The target is an Orn/DAP/Arg decarboxylase 2 N-terminal domain-containing protein from a Rickettsiales bacterium.

Target sequence: MNIYNYSTFEISNLEQINSLKKTFKNEKINVIHSFKSLIWQGPFYVKEINKKIDFTKINYIVETNNNLGLIISLIDMGIKKISISNSLDKNVEDKILSIAKKKDVEIYFTKKFKKKKLNFTYKGTQ

Starting minibinder: SLDPTDEELARIVDGLSPSARRRAERIHLALVAAQNAFVERFLRARDDITPDAVERLIRELRRAFPGAQERWRRAVVRAARAG

Predicted complex (target, then binder):
Amino acid sequence: MNIYNYSTFEISNLEQINSLKKTFKNEKINVIHSFKSLIWQGPFYVKEINKKIDFTKINYIVETNNNLGLIISLIDMGIKKISISNSLDKNVEDKILSIAKKKDVEIYFTKKFKKKKLNFTYKGTQ
Amino acid sequence: SLDPTDEELARIVDGLSPSARRRAERIHLALVAAQNAFVERFLRARDDITPDAVERLIRELRRAFPGAQERWRRAVVRAARAG
Repeated sequence: MNIYNYSTFEISNLEQINSLKKTFKNEKINVIHSFKSLIWQGPFYVKEINKKIDFTKINYIVETNNNLGLIISLIDMGIKKISISNSLDKNVEDKILSIAKKKDVEIYFTKKFKKKKLNFTYKGTQ
Repeated sequence: SLDPTDEELARIVDGLSPSARRRAERIHLALVAAQNAFVERFLRARDDITPDAVERLIRELRRAFPGAQERWRRAVVRAARAG
């Protein structure tokens, strides 16, 4: 199935992912870790979540926008699915796609996802 | 030995106040911006990105920003202690 066709939800922490897993027990879903949360949480927070994901049920996608340094750092940390903005210069974009392919990392475009909002019953992030 | 583990750091992050999040964000944004500039210069200096160039990019990024990961970790801890 095309990644963009999975039900897709924006998240900022593991508790939100766990709540979604309870709701969508029999369906593989996408979760996008938002850039707005990643930037204050730091890449180690995302790396820690990544260690705990059941990838048979969850596509864990990290939104980096056009932050090249962050993209390379996350690849080096073992993140396998990254989304970018479509505002990168084409020459630079092509090189990032080439790097990702060589490291077996999937690059997606954030705006191609049809994100859904849910009221999470969660004890968490403001 | 007194530094938090990655798991302990994640718990500290979960407890940050809104003002602490803003402080961490400012520090992380500055670091990310410097790394972005480094990576962009590296990519634009090369017509092709070979497998060797990828490994060199990663090594040079680590070498140019040797305390980056520690700075991110310390920023979170400092933000948490401040309030």

Every structure and binding outcome here is a prediction, with no experimental measurement behind it.

Round 1 gives the starting binder p.Leu9Phe, p.Ala24Ser, p.Arg44Ala and p.Leu61Phe, and predicted binding rises. Leu61 touched only target Ile72, whereas the broader Phe61 also covers Gly69 and Ser73 on that helix. Phe9 settles against target Phe44, and Ser24 hydrogen-bonds to the backbone of target Trp40. Together these gains seem to outweigh losing Arg44's salt bridge to target Asp89. All four mutations are kept, making this the reference, the design to beat.

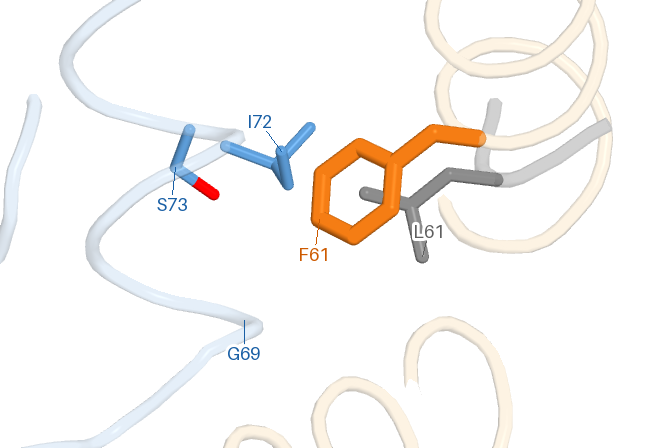
The p.Leu61Phe site beside target Gly69, Ile72 and Ser73, with the old side chain gray, the new one orange and target residues blue. In every panel, a dashed line is a polar contact in that particular model; the discussion ignores those that don't recur across predictions.

Round 2 examines p.Ala10Leu, p.Asn36Leu, p.Leu43Ile and p.Pro51Ile, and the result is a loss of predicted binding relative to the reference. In binder helix 2, Asn36 hydrogen-bonded to target Asn67 and the backbone of Leu68 and Gly69. Leucine's side chain cannot, a likely cost. Ile43 also trades target Ile96 for Val92.

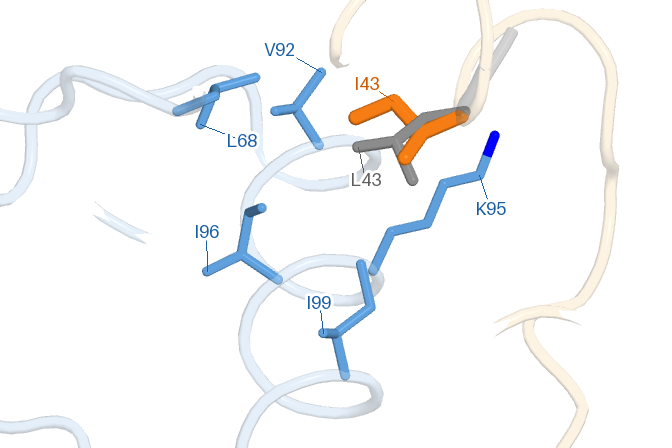
The p.Leu43Ile site among target Val92, Lys95 and Ile96.

In round 3, the binder is changed by p.Leu29Tyr, p.Val32Lys, p.Gln35Met and p.Leu43Arg. Severe impairment of modelled binding follows. The binder shifts, Arg43 leaves target Lys95 and Ile96, Lys32 loses target Leu70, and Tyr29 only grazes target Ile39. Charged side chains probably suit these nonpolar contacts poorly.

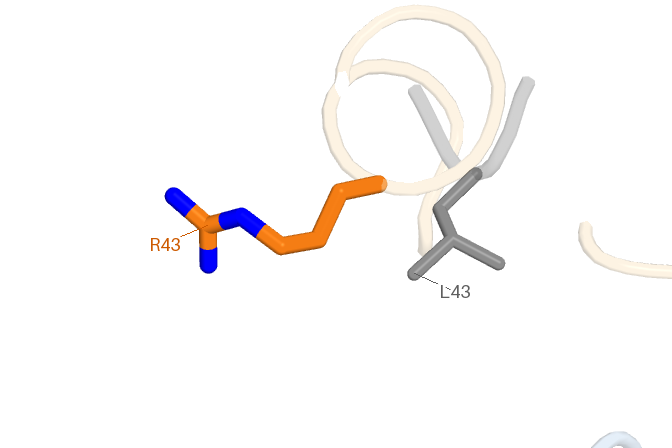
The p.Leu43Arg site, with the old binder overlaid on the new pose.

In round 4, predicted binding under p.Val13Ala, p.Val32Glu, p.Phe61Leu and p.Val77Ala is greatly impaired. Packing thins in several places: the small Ala13 loses target Trp40 and Gln41, Glu32 scarcely reaches target Asn67 and Leu70, and Leu61 keeps only target Ile72. Binder position 77 has no lasting contact either way.

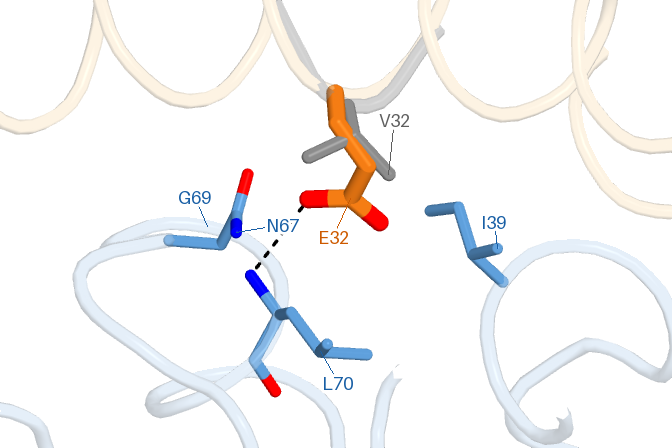
The p.Val32Glu site near target Asn67 and Leu70.

Round 5's p.Asp6Thr, p.Arg21Glu, p.Asn36His and p.Phe61Asp, compared with the reference, produce much looser computed binding. His36 retains a hydrogen bond only to target Leu68, while the short, charged Asp61 hardly meets target Ile72 and Ser73. Either loss could account for much of the decline.

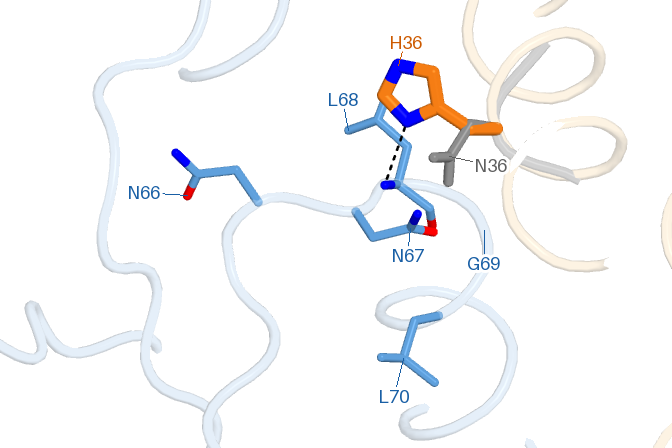
The p.Asn36His site beside target Asn67, Leu68 and Gly69.

Given p.Arg21Lys, p.Trp72Tyr and p.Arg73Ala in round 6, predicted binding stays level, and the reference stands. Lys21 still rests on target Trp40 and Ala73 on target Phe44, suggesting neither arginine is essential. Tyr72 exchanges target Gln41 and Gly42 for Pro43 and Met77.

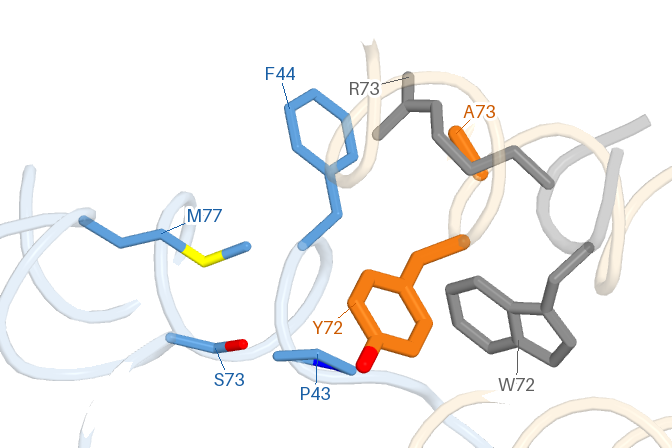
The p.Trp72Tyr and p.Arg73Ala sites near target Pro43, Phe44 and Met77, with the old binder overlaid on the new pose.

Round 7 examines p.Arg21Phe, p.Val32Ile and p.Phe61Ile, and the result is a large loss of predicted binding. Ile61 keeps only target Ile72, Ile32 loses target Leu70, and binder Leu16 and Ser24 part from target Trp40, although Phe21 stays against it. Both isoleucines are nonpolar, so shape appears to matter too.

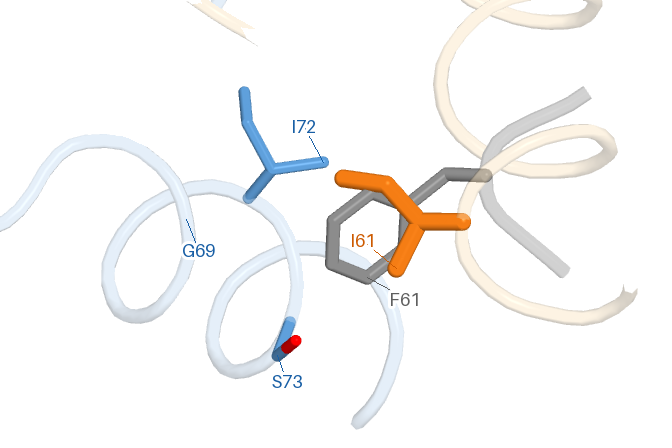
The p.Phe61Ile site facing target Gly69, Ile72 and Ser73.

Round 8 changes the binder by p.Ser24Asn, p.Glu25Trp and p.Arg46Phe, and impairment of modelled binding follows. The trouble may center on target Trp40: Asn24 lacks serine's hydrogen bond to it, and Trp25 no longer lies against it. Phe46 keeps the bond to target Lys95, which uses the binder's backbone.

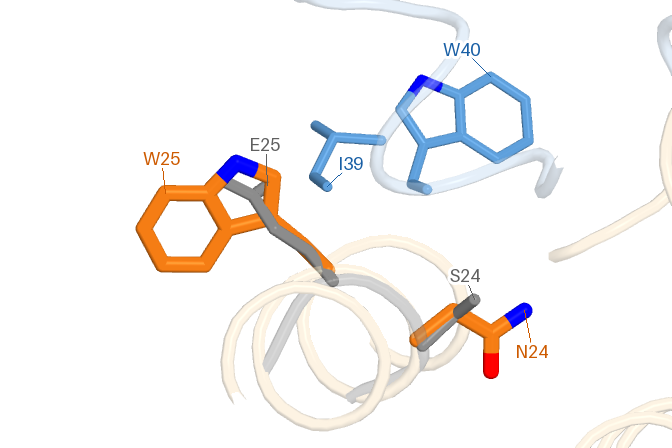
The p.Ser24Asn and p.Glu25Trp sites beside target Ile39 and Trp40.

In round 9, predicted binding under p.Pro4Val, p.Ser24Ile, p.Asp47Pro and p.Pro51Asp is preserved, leaving the reference unchanged. Ile24 touches target Trp40 without a hydrogen bond, while Asp51 forms a salt bridge with target Lys102. The serine's bond is therefore probably dispensable or compensated. Binder loop positions 4 and 47 make little or no contact.

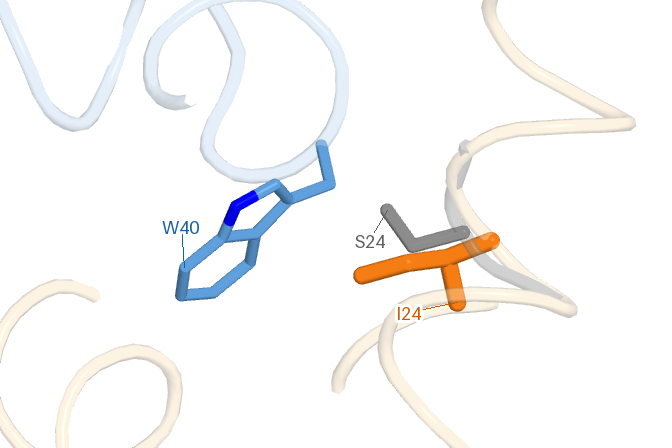
The p.Ser24Ile site against target Trp40.

Round 10's p.Asp6Tyr, p.Val54Glu and p.Gln69His produce looser computed binding than the reference. Tyr6 reaches target Leu14, Ile49 and Lys52, but binder Ala10 and Asp14 lose packing against target Tyr45. His69 swaps target Phe44 for Lys47 and Met77. Glu54 keeps valine's contacts yet brings charge against target Ile99, which may be costly.

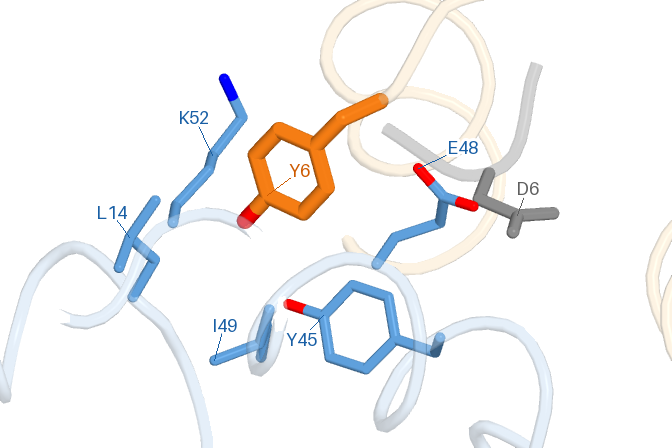
The p.Asp6Tyr site near target Leu14, Glu48, Ile49 and Lys52, with the old binder overlaid on the new pose.

Given p.Leu29Ile, p.Val32Trp, p.Gln35Leu and p.Val39Thr in round 11, predicted binding drops. Trp32 adds contacts with target Phe35, Ile39 and Pro43, yet binder His28 loses its hydrogen bond to target Ile39, and binder Val13 leaves target Trp40. The bulky ring may gain its surface by disturbing existing contacts.

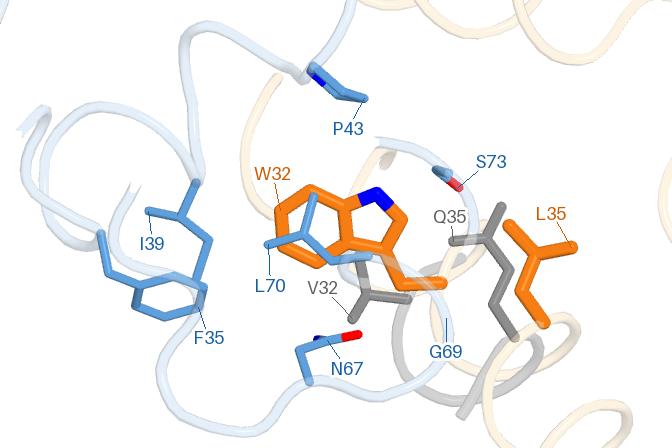
The p.Val32Trp and p.Gln35Leu sites among target Phe35, Ile39, Pro43 and Gly69.

Round 12 examines p.Val32Ile, p.Val39Phe and p.Thr50Met, and the result is a loss of predicted binding. Phe39 adds target Gly69 to valine's contacts, but the binder moves and its Asn36 loses the backbone bonds to target Leu68 and Gly69. The larger ring plausibly crowds this site. Ile32 again loses target Leu70.

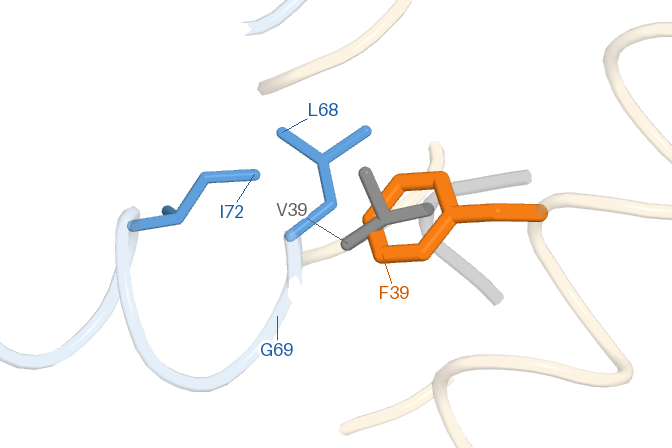
The p.Val39Phe site beside target Leu68, Gly69 and Ile72.

In round 13, the binder is changed by p.Asp6His, p.Ala10Arg, p.Asp47Phe and p.Phe61Ser. What follows is weaker modelled binding. His6 hydrogen-bonds to target Glu48 and Arg10 pairs with target Glu15, but Ser61 merely brushes target Ile72. Polar gains on binder helix 1 apparently cannot replace the lost packing.

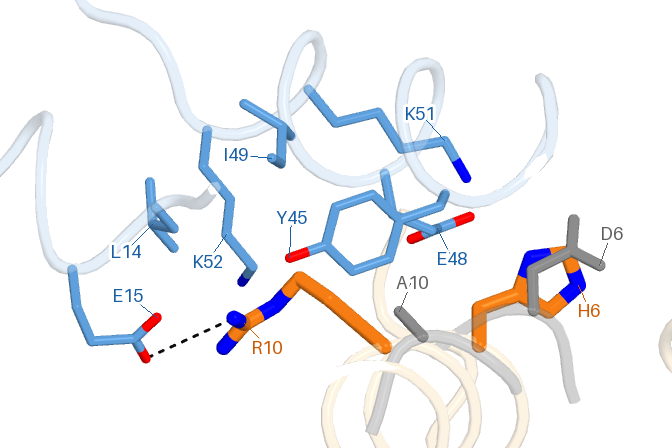
The p.Ala10Arg and p.Asp6His sites near target Glu15, Tyr45 and Glu48.

In round 14, predicted binding under p.Asp14Gln, p.Leu57Ile and p.Phe61Ile is impaired. Gln14 keeps the hydrogen bond to target Tyr45 but loses the packing. In binder helix 3, Ile57 withdraws from target Ile72, and Ile61 again misses target Gly69 and Ser73. All three may contribute.

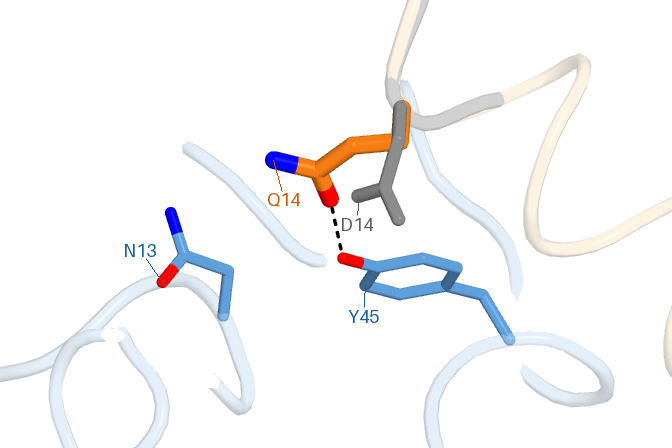
The p.Asp14Gln site near target Asn13 and Tyr45.

Round 15's p.Asp47Pro, p.Trp72Phe and p.Ala79Ile produce tighter computed binding, and all three enter the new reference. Their own contacts do not explain this: Pro47 only skims target Lys95, Phe72 keeps target Gly42 but loses Gln41, and Ile79 makes no lasting contact. Elsewhere, binder Asp6 pairs with target Lys51 and binder Phe9 reaches target Tyr45, while binder Phe61 loses target Ser73. The benefit may be indirect.

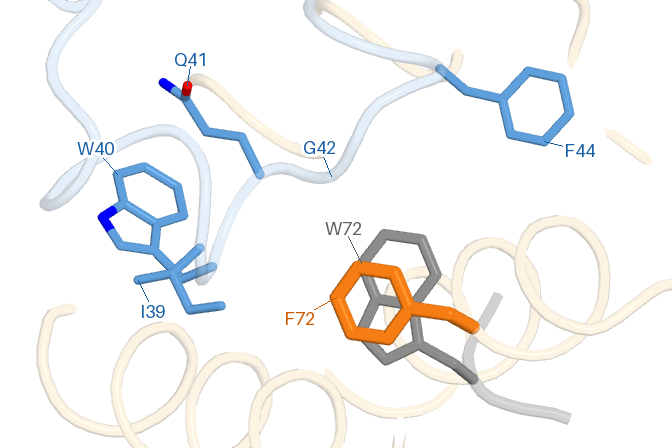
The p.Trp72Phe site near target Trp40, Gln41 and Gly42.

Given p.Glu7Asp, p.Glu25Arg and p.Leu43Met in round 16, predicted binding stays level, so none is kept. Asp7 maintains the salt bridge to target Lys52, and Arg25 holds target Ile39 while losing Trp40. Met43 trades target Ile96 for Val92, suggesting that a flexible nonpolar side chain is acceptable here.

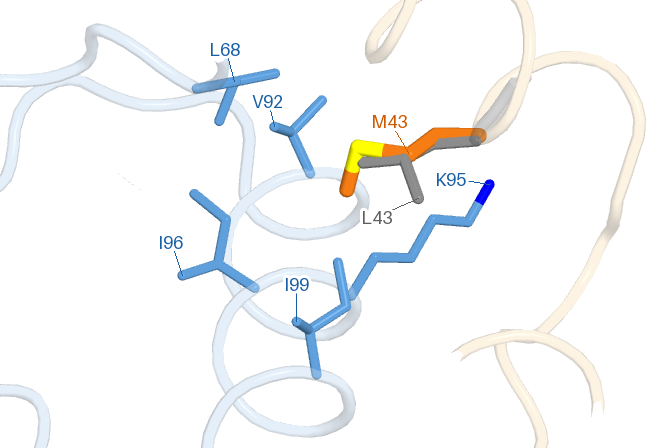
The p.Leu43Met site among target Val92, Lys95 and Ile96.

Round 17 examines p.Glu40Lys, p.Pro51Ala and p.Glu70Asp, and the result is predicted parity with the reference, which stays. Binder position 40 hardly meets target Leu68 with either charge, Ala51 eases away from target Lys102, and Asp70 still touches target Phe44. These positions seem tolerant.

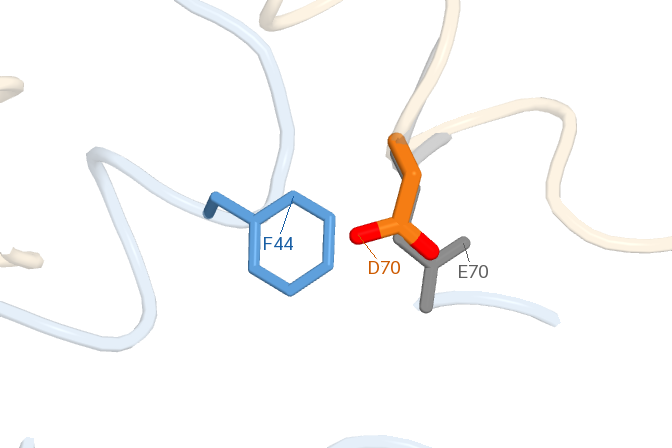
The p.Glu70Asp site beside target Phe44.

In round 18, predicted binding under p.Gln35Met, p.Asn36Ser, p.Gln69His and p.Phe72Trp is preserved, and the reference holds. Unlike leucine or histidine, Ser36 keeps hydrogen bonds to target Asn67 and Gly69, which may explain its acceptance. His69 bonds to target Ser73 and Trp72 adds target Trp40 and Gln41, perhaps offset by packing lost at binder Phe9, Ser24 and Leu43.

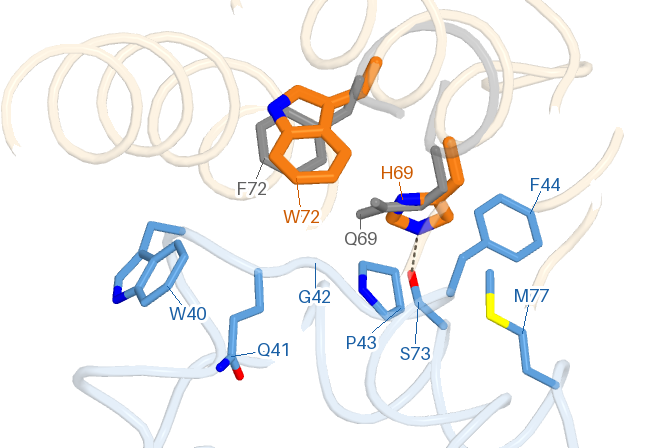
The p.Gln69His and p.Phe72Trp sites near target Trp40, Gln41, Phe44 and Ser73.

The best design comes from round 15 and is predicted to bind far better than the start. It carries p.Leu9Phe, p.Ala24Ser, p.Arg44Ala, p.Asp47Pro, p.Leu61Phe, p.Trp72Phe and p.Ala79Ile.

Final sequence: SLDPTDEEFARIVDGLSPSARRRSERIHLALVAAQNAFVERFLAARPDITPDAVERLIREFRRAFPGAQERFRRAVVRIARAG

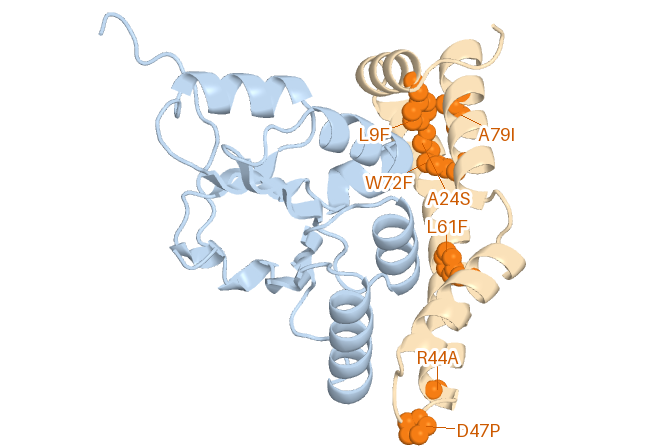
The final complex, with the target pale blue, the binder pale orange and side chains that differ from the start as orange spheres.

The predictions favor closely fitted nonpolar packing around a few hydrogen bonds, though mutations always came in groups, so individual roles are inferred. Along the target's Asn67 to Ser73 stretch, they favor a binder with phenylalanine at 61, compact valines at 32 and 39, and a small hydrogen-bonding residue, asparagine or serine, at 36. Near target Lys95 and Ile99, they favor leucine or methionine at binder position 43 and valine at 54. Target Ile39, Trp40, Phe44 and Tyr45 are covered by binder Phe9, Val13, Asp14, His28 and their neighbors, with an aromatic residue close by at 72.

The predictions disfavor replacing the ring at binder position 61, placing charge at 32, 43 or 54, and adding bulk at 32 or 39. Extra contacts elsewhere tend not to help when these central ones are disturbed.